# Mutating a minibinder against an ABC transporter domain-containing protein

The surface at issue on this ABC transporter domain-containing protein was a patch of helices and loops, with hydrophobic side chains bordered by charged ones. An 85-residue minibinder covered it with its second and third helices. All structures and binding changes were computed, and none was measured in the lab.

Target: MLEVQDLHAYYGKSHILQGVDMHIGAGEVVSLLGRNGVGRSTTVKAIMGEVPPHGTIKFKGQDIAGLPNYKIAHLGLGYVPEHRDIFPGLTVRQNLLLGIKDTKRPGKWKLEDMLEMFPNLKARADTAAGVLSGGEKQMLTICRTLMGDPELIMIDEPTEGLAPLIVQQVGDLIAEIAKRGVAILLVEQKLSIAMRISHRLYVMGHGRIVFEGTPAELKANQAVRKEWLEV

Starting binder: MRREEIIRLLEQMRKILEELEEEIEEEEDGDEDDKEILRILLQLARQFYRDAKNMSDEELEKEVEYILEYAYDFVRRLIERRKEQ

Co-folded model of the target and the binder:
């Protein structure tokens, strides 16, 4: 579904991505792990055309490297950036409607079905979204992206700064997305969610992939965890 | 971006959206979801335009960039779709 080969990216003069290779299969849940500053968010931004990529990026067999963000999104690649907020003056329903990318094609995520899946959002569907808790706002942001009917959703640190109970709720939402056959790239620093939901994991260090394997293989690889994930 | 440029871009976006609203509302067979999304974007632009003077430069830049991203993407898709017809 997604194939990334020899991906390089620069932030001004800084060479942030130094030859990233990764792939994601259809319906597959893959996590990209690593400490802060190793290039995780830059990888996702380069794939989405927010940072100029150098290398090969294919989505569903089509080269997408250098395409505008809106064209990539229209192909079915959804992106939840780390700090993307909801519109607090709009209702929950209105926030969700903004996520629709093609109103002529019914997606698998209908607005009423989305609301039924998340009772807290349904209860406040016609209320201004600003009254939502931080965790509810994060769930609304993810759901808004799903309204665009993605085949792959990339989620950048959805649990950063959230209380442990909310982290669990976000993980449950991601697991539900995966049950629906949506492929997922989860960018995270914390192992707990990634170990629970991932089919495969990548660990990034110094702008490169330093490990690829299953959760079980990462759990067994103390050297990788100590060198690249633990403080 | 300077504050004055940000406010000018927001005003330009609002005017474009208002023109599109008139065209879409007059279409007998128009897509109702397109009409609703456009009304939402206009609501955002008008509300934000009223509140802009009370925002710091950082708040203004972040909020306008966010709104412009959604509005620009929607308008571009709508125009491209109409050219293909």
């Amino acid at each position: 579904m997604l194939e990334v080969q020899d991906l390089h990216a620069y932030y001004g003069k800084s060479h942030i991505l130094q030859g990233v290779d990764m792939h994601i299969g259809a319906g597959e849940v893959v996590s990209l792990l690593g400490r802060n500053g190793v290039g995780r968010s830059t990888t996702v931004k380069a794939i989405m055309g927010e940072v100029p990529p150098h290398g090969t990026i294919k989505f569903k067999g089509q080269d997408i490297a250098g395409l505008p963000n809106y064209k990539i999104a229209h192909l079915g690649l959804g992106y939840v950036p780390e700090h993307r907020d909801i519109f607090p003056g709009l209702t929950v329903r209105q926030n969700l409607l903004l996520g629709i990318k093609d109103t002529k094609r019914p997606g698998k995520w209908k607005l009423e079905d989305m609301l039924e899946m998340f009772p807290n959002l349904k209860a406040r569907a016609d209320t201004a979204a600003g009254v939502l808790s931080g965790g509810e706002k994060q769930m609304l942001t993810i759901c808004r992206t799903l309204m665009g009917d993605p085949e792959l959703i990339m989620i950048d640190e959805p649990t950063e700064g959230l209380a442990p109970l909310i982290v669990q709720q976000v993980g449950d939402l991601i697991a539900e997305i995966a049950k629906r056959g949506v492929a997922i790239l989860l960018v995270e620093q914390k192992l707990s969610i990634a170990m629970r939901i991932s089919h495969r994991l990548y660990v990034m260090g110094h702008g490169r992939i330093v490990f690829e394997g299953t959760p079980a293989e990462l759990k067994a690889n103390q050297a990788v965890r100590k060198e690249w994930l633990e403080v | 971006m300077r504050r004055e440029e940000i406010i000018r871009l927001l005003e330009q976006m609002r005017k474009i959206l208002e023109e599109l609203e008139e065209e879409i509302e007059e279409e007998e067979d128009g897509d109702e979801d397109d009409k609703e999304i456009l009304r939402i974007l206009l609501q955002l632009a008008r509300q934000f335009y009223r509140d802009a003077k009370n925002m710091s430069d950082e708040e203004l830049e972040k909020e306008v960039e966010y709104i412009l991203e959604y509005a620009y993407d929607f308008v571009r898709r709508l125009i491209e779709r109409r050219k293909e017809q």

At the outset, binder I40, L41, L44, Y66 and Y70 lay across target F87, L90, L97 and L98. Toward the edge, binder E69 and D73 formed salt bridges with target R84 and K101. Each design was compared with its parent, the best design up to that point.

## I37->M, D73->W and R77->D

The first design combined I37->M, D73->W and R77->D. Predicted binding was essentially unaffected. Binder W73 gave up the salt bridge to target K101 and lay against target Y70, K71 and H74, while M37 reached target L98. Binder D77 lost the arginine's backbone hydrogen bonds and sat near the like-charged target D102. Gains and losses may have cancelled, and the parent stayed.

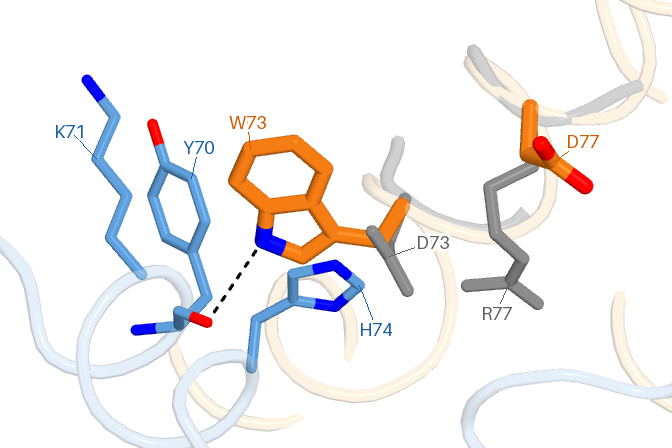
D73->W and R77->D near target Y70, K71 and H74, with the old binder laid onto the new pose (old side chains gray, new ones orange, target residues blue). Throughout, dashed lines are the polar contacts of just the one model drawn; the text goes by what most predictions agree on, which may be fewer bonds.

## D33->S, L44->Q and R76->K

The binder with D33->S, L44->Q and R76->K was predicted to underperform its parent. Binder L44 had rested on target F87 and L90, which the polar glutamine only grazed. Binder S33 and K76 also drew away from target T103 and Y70, respectively. Lost hydrophobic contact was a plausible cause, though not an isolated one. None was kept.

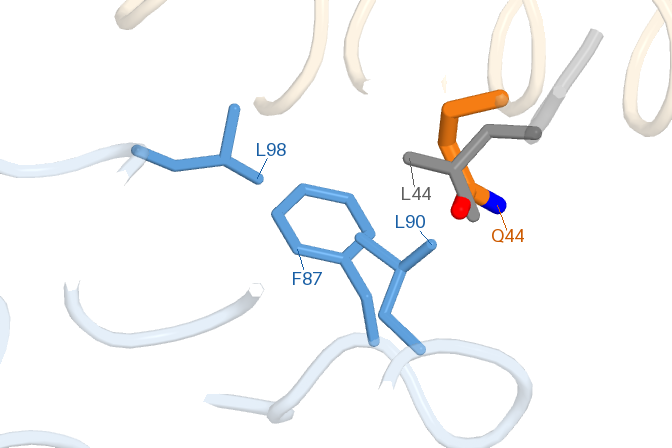
L44->Q beside target F87, L90 and L98.

## E69->W

With E69->W, the binder was expected to bind about as tightly. It traded a salt bridge to target R84 for contact with target M48, N69, A73 and Y79. Added nonpolar contact may have offset the lost charge pair, and the parent was retained.

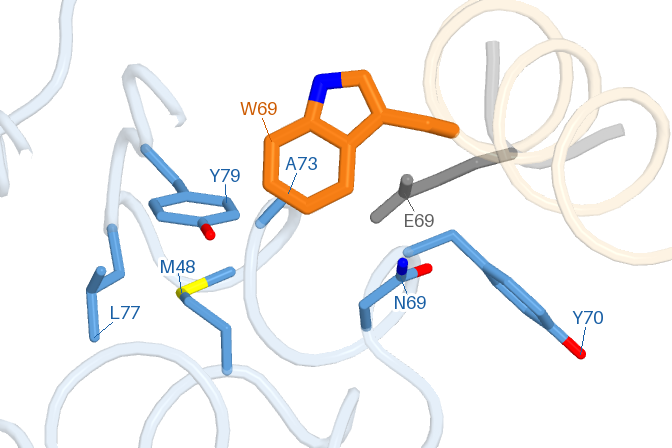
E69->W near target M48, N69, A73 and Y79, with the old binder laid onto the new pose.

## I37->S, Q43->I and E69->P

Put simply, I37->S, Q43->I and E69->P left the modelled binder sticking much as before. Binder I43 settled against target L90, P69 met target Y70, and S37 remained marginal. The salt bridge to target R84 again appeared dispensable. These mutations were not carried forward.

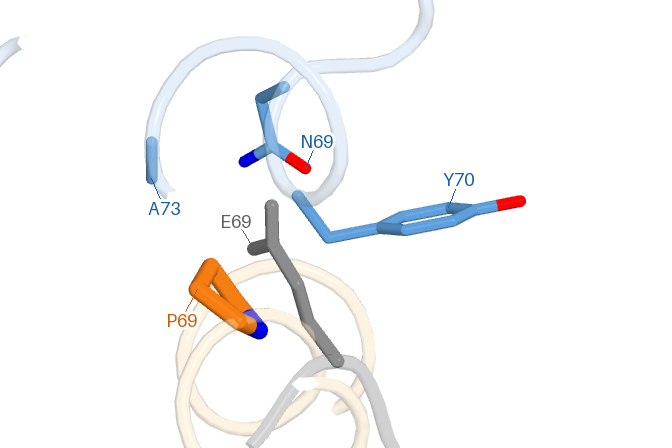
E69->P near target N69, Y70 and A73, with the old binder superimposed on the new pose.

## L44->F, R77->Y and E80->L

Next came L44->F, R77->Y and E80->L. Predicted binding was greatly diminished, and all were dropped. In the parent, binder L44 had touched target F87 and L90, and R77 had hydrogen-bonded to the backbone of target I100 and K101, while E80 had no lasting partner. The mutant could not be placed reliably, so its contacts offered no explanation.

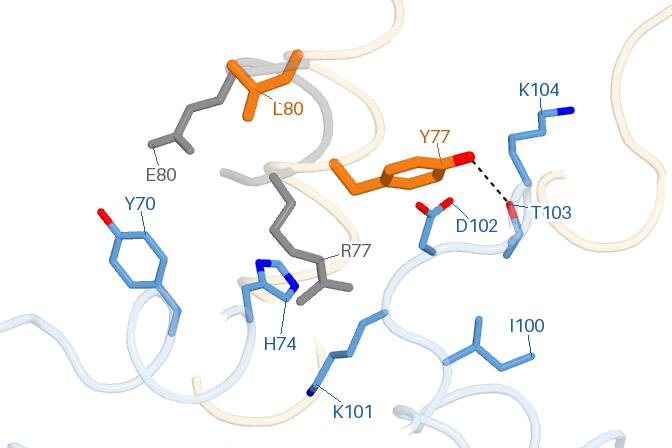
R77->Y and E80->L with target Y70, H74 and I100 through K104.

## Y66->L

The binder with Y66->L was predicted to outbind its parent and took its place. The leucine kept contact with target D85 and F87 but gave up target R84 and a hydrogen bond to the D85 backbone. Nearby, binder K62 gained a salt bridge to target D85. A compact hydrophobic residue may have suited F87 while leaving room for that pairing.

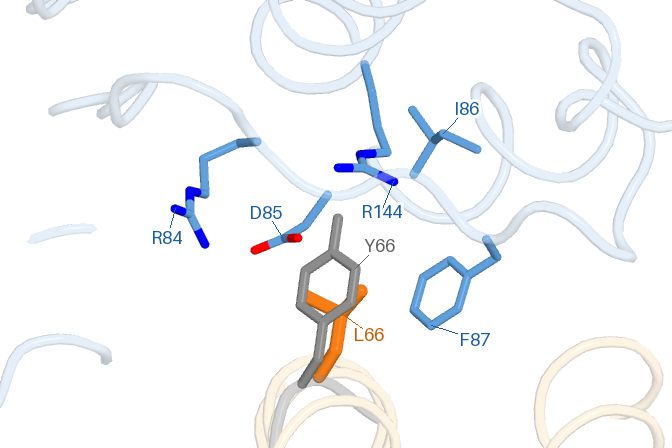
Y66->L among target R84, D85, I86, F87 and R144.

## I37->L, Y70->W and R77->I

With I37->L, Y70->W and R77->I, binding was expected to be about as tight. Binder W70 stayed against target F87 and R144 but lost the tyrosine's hydrogen bond to R144. Binder L37 leaned on target L97 and I100, and I77 exchanged backbone hydrogen bonds for contact with target D102. The extra packing perhaps balanced the missing bonds. The parent stayed.

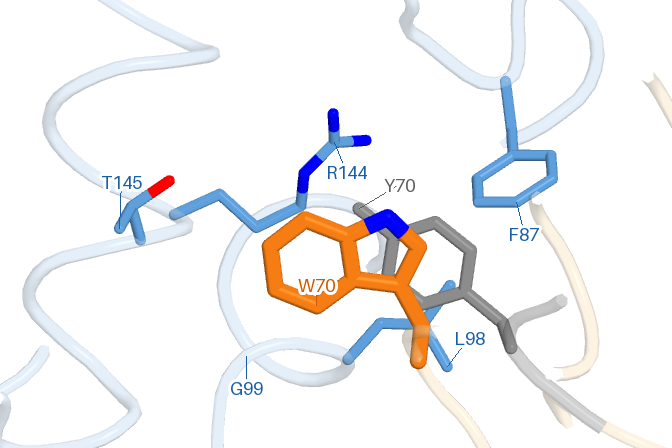
Binder Y70->W beside target F87, L98, G99 and R144.

## D34->G, I40->K and R81->E

Together, D34->G, I40->K and R81->E made the modelled binder stick less tightly, and its pose shifted. Binder I40 had nestled among target L90, Q94, L97 and L98, whereas lysine retained only L90, as might be expected of a charge in a greasy site. Binder G34 also lost the hydrogen bond to target T103, and E81 left target K104. The set was discarded.

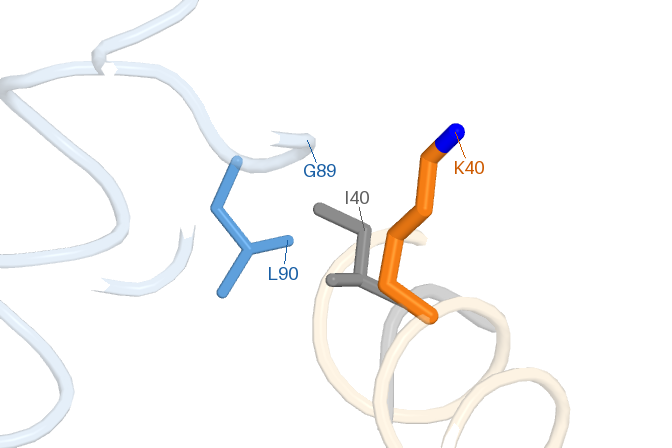
I40->K near target G89 and L90, with the old binder laid onto the new pose.

## L66->N, Y70->D and R77->L

This design carried L66->N, Y70->D and R77->L. Predicted binding was diminished, and the parent remained. Binder D70 formed salt bridges with target R84 and R144 but abandoned target F87 and L98. Binder N66 hydrogen-bonded to the backbone of target D85, and L77 touched target D102 in place of its earlier partners. The new polar bonds apparently could not repay the loss of hydrophobic cover.

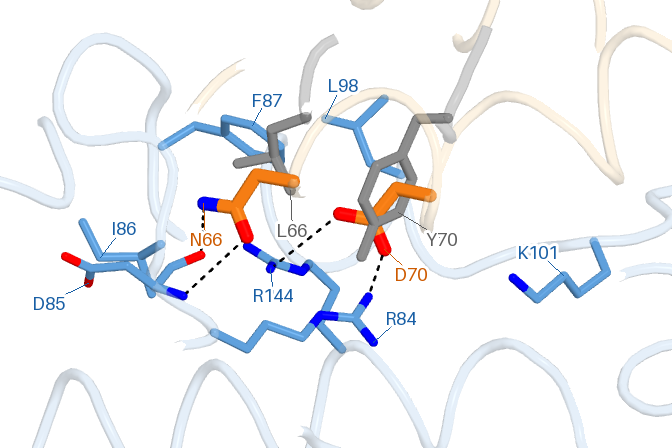
Binder Y70->D and L66->N near target R84, D85, F87, L98 and R144.

## I37->L, K62->R and D73->G

The binder with I37->L, K62->R and D73->G fell short of its parent in the prediction and was set aside. Binder L37 met target L97, and R62 preserved the salt bridge to target D85. Binder G73, however, lost a hydrogen bond to target H74 and the salt bridge to K101. Unlike the earlier tryptophan, glycine offered nothing in exchange and tends to destabilize helices, making it the likeliest cause.

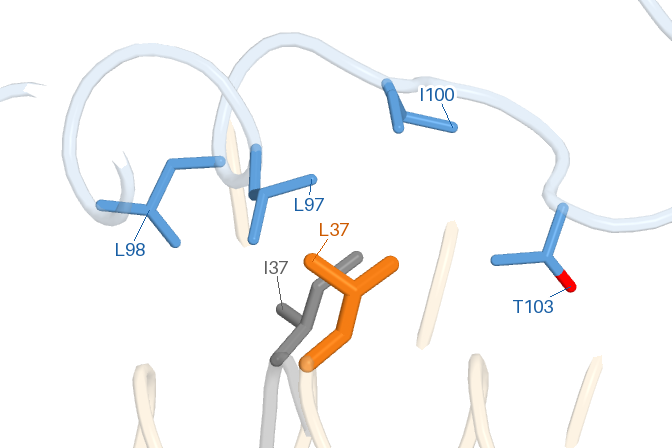
I37->L beside target L97, L98, I100 and T103.

## E63->R

With E63->R, the binder was expected to bind less tightly, so the parent stayed. The glutamate had lacked a consistent partner, and the arginine merely brushed target I86 and P88. Farther off, binder R77 lost its hydrogen bond to the backbone of target I100. These small changes did not clearly explain the decline.

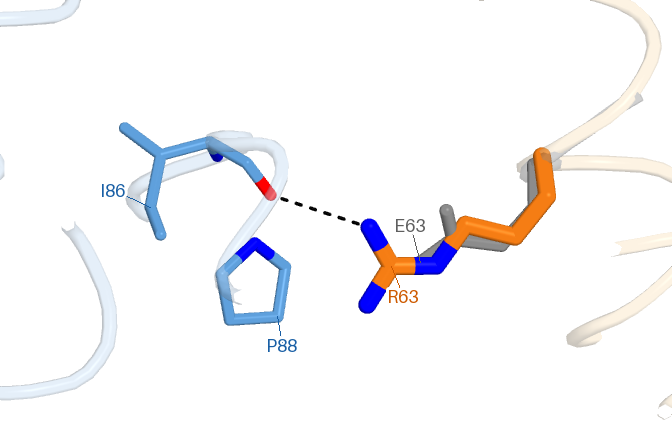
E63->R near target I86 and P88, with the old binder superimposed on the new pose.

## L66->A, I67->E and R81->V

In short, L66->A, I67->E and R81->V made the modelled binder stick far less tightly, and none was kept. No dependable complex emerged. In the parent, binder L66 and I67 had both rested against target F87, and R81 against target K104. Shrinking one neighbor of that aromatic ring and charging another plausibly disrupted the site.

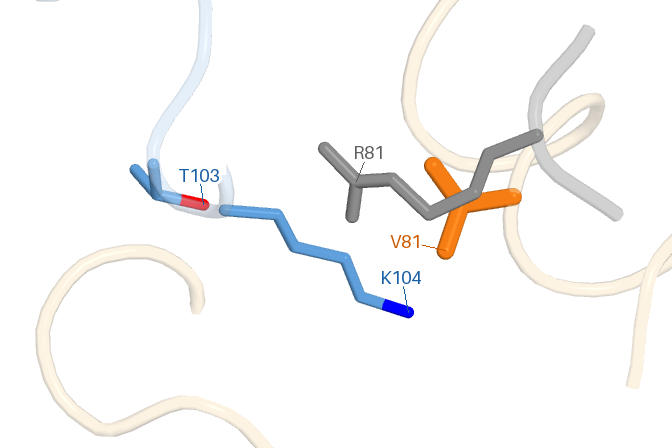
R81->V with target T103 and K104.

## F48->Y, K62->R and R77->V

Here F48->Y, K62->R and R77->V were examined. Predicted binding was enhanced, and this design became the parent. Binder Y48 approached target F87, R62 held the salt bridge to target D85, and V77 lay against target H74 and D102, without the arginine's backbone bonds. New salt bridges joined binder R81 to target D102 and binder D31 to target K104. Both had also appeared with I37->L, Y70->W and R77->I without a net gain, so neither they nor any single mutation could take the credit.

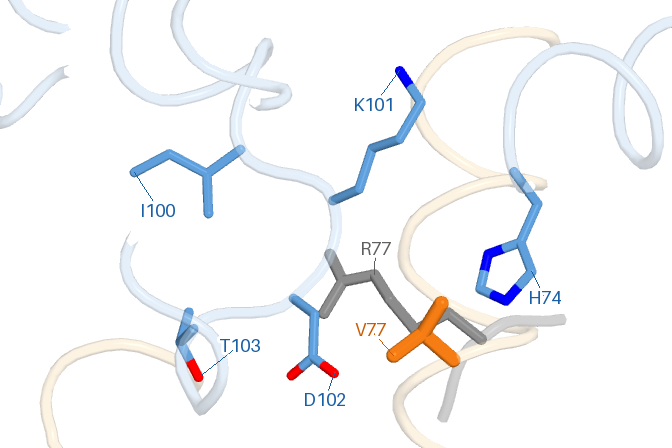
R77->V near target H74 and I100 through T103.

## R81->Q

The binder with R81->Q was predicted to underperform its parent, and the arginine was retained. Binder Q81 replaced the salt bridge to target D102 with a hydrogen bond and lost contact with target K104. This lone mutation suggested that a long, positive side chain suited the loop.

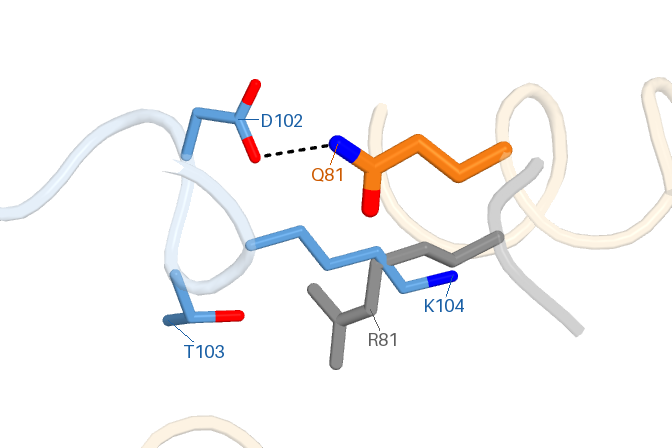
R81->Q beside target D102, T103 and K104.

## L41->F, F74->Q and R81->E

With L41->F, F74->Q and R81->E, the binder was expected to bind much less tightly, and all were dropped. Binder F41 still touched target L98, and Q74 gained a hydrogen bond to the backbone of target I100, but E81 forfeited the salt bridge to target D102. The charge reversal probably hurt, although the other mutations might also have disturbed the binder's own packing.

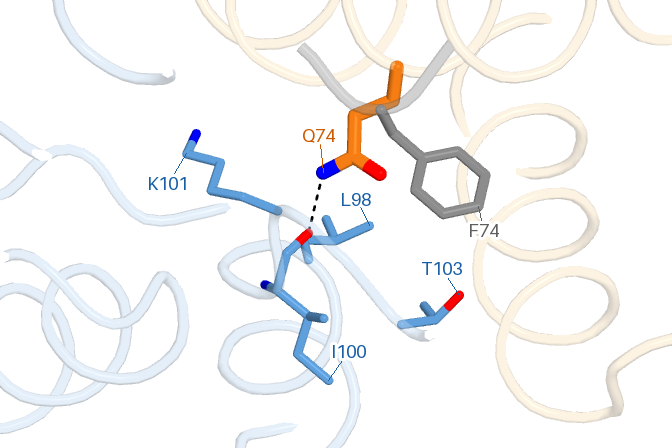
F74->Q near target L98, I100, K101 and T103.

## I37->M, E59->I and E63->R

Put simply, I37->M, E59->I and E63->R made the modelled binder stick more tightly, and they were kept. Binder M37 moved from target I100 onto L97 and L98, while I59, like the glutamate before it, had no regular target partner. Binder R63 now formed a salt bridge with target D85 and rested on P88. E63->R alone had lowered predicted binding in an earlier parent, and I37->M had been part of a neutral design, so any benefit seemed to depend on the surrounding residues.

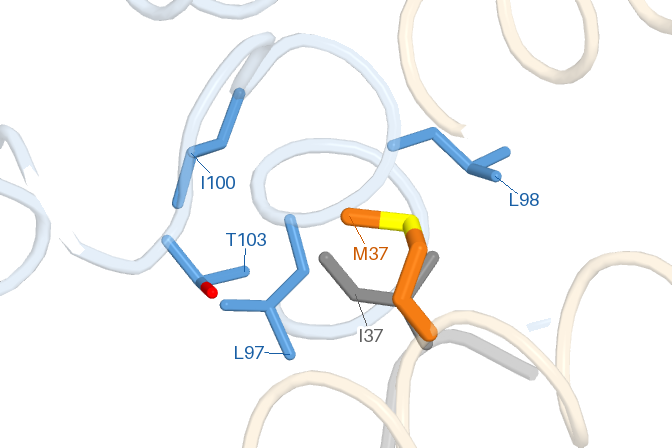
I37->M beside target L97, L98, I100 and T103.

## The best design

That last design was the best overall, carrying I37->M, F48->Y, E59->I, K62->R, E63->R, Y66->L and R77->V. Its interface was modelled with confidence, and its predicted binding was far better than the starting binder's.

Final binder: MRREEIIRLLEQMRKILEELEEEIEEEEDGDEDDKEMLRILLQLARQYYRDAKNMSDEILERRVELILEYAYDFVRVLIERRKEQ

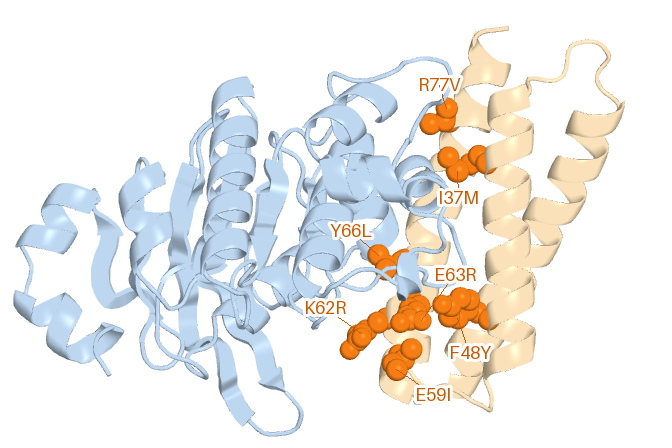
The whole final complex, with the target pale blue, the binder pale orange and side chains that differ from the start as orange spheres.

## What this target wants from a binder

The predictions favored hydrophobic cover over target F87, L90, L97 and L98, supplied by binder M37, I40, L41, L44, L66 and I67. Leucine was preferred to tyrosine at binder position 66, while an aromatic residue at position 70 could span the hydrophobic patch and target R144.

Around that center, the models favored complementary charges: binder R62 and, in the final context, R63 toward target D85, binder D73 toward target K101, and binder R81 toward target D102. Binder position 77 accepted a small hydrophobic residue, and position 69 tolerated very different side chains.

The predictions disfavored losing the arginine at binder position 81. Less certainly, because these mutations came in groups, they argued against polar or charged residues at positions 40, 44, 66, 67 and 74, aspartate at 70, phenylalanine at 41 or 44, and glycine at 34 or 73.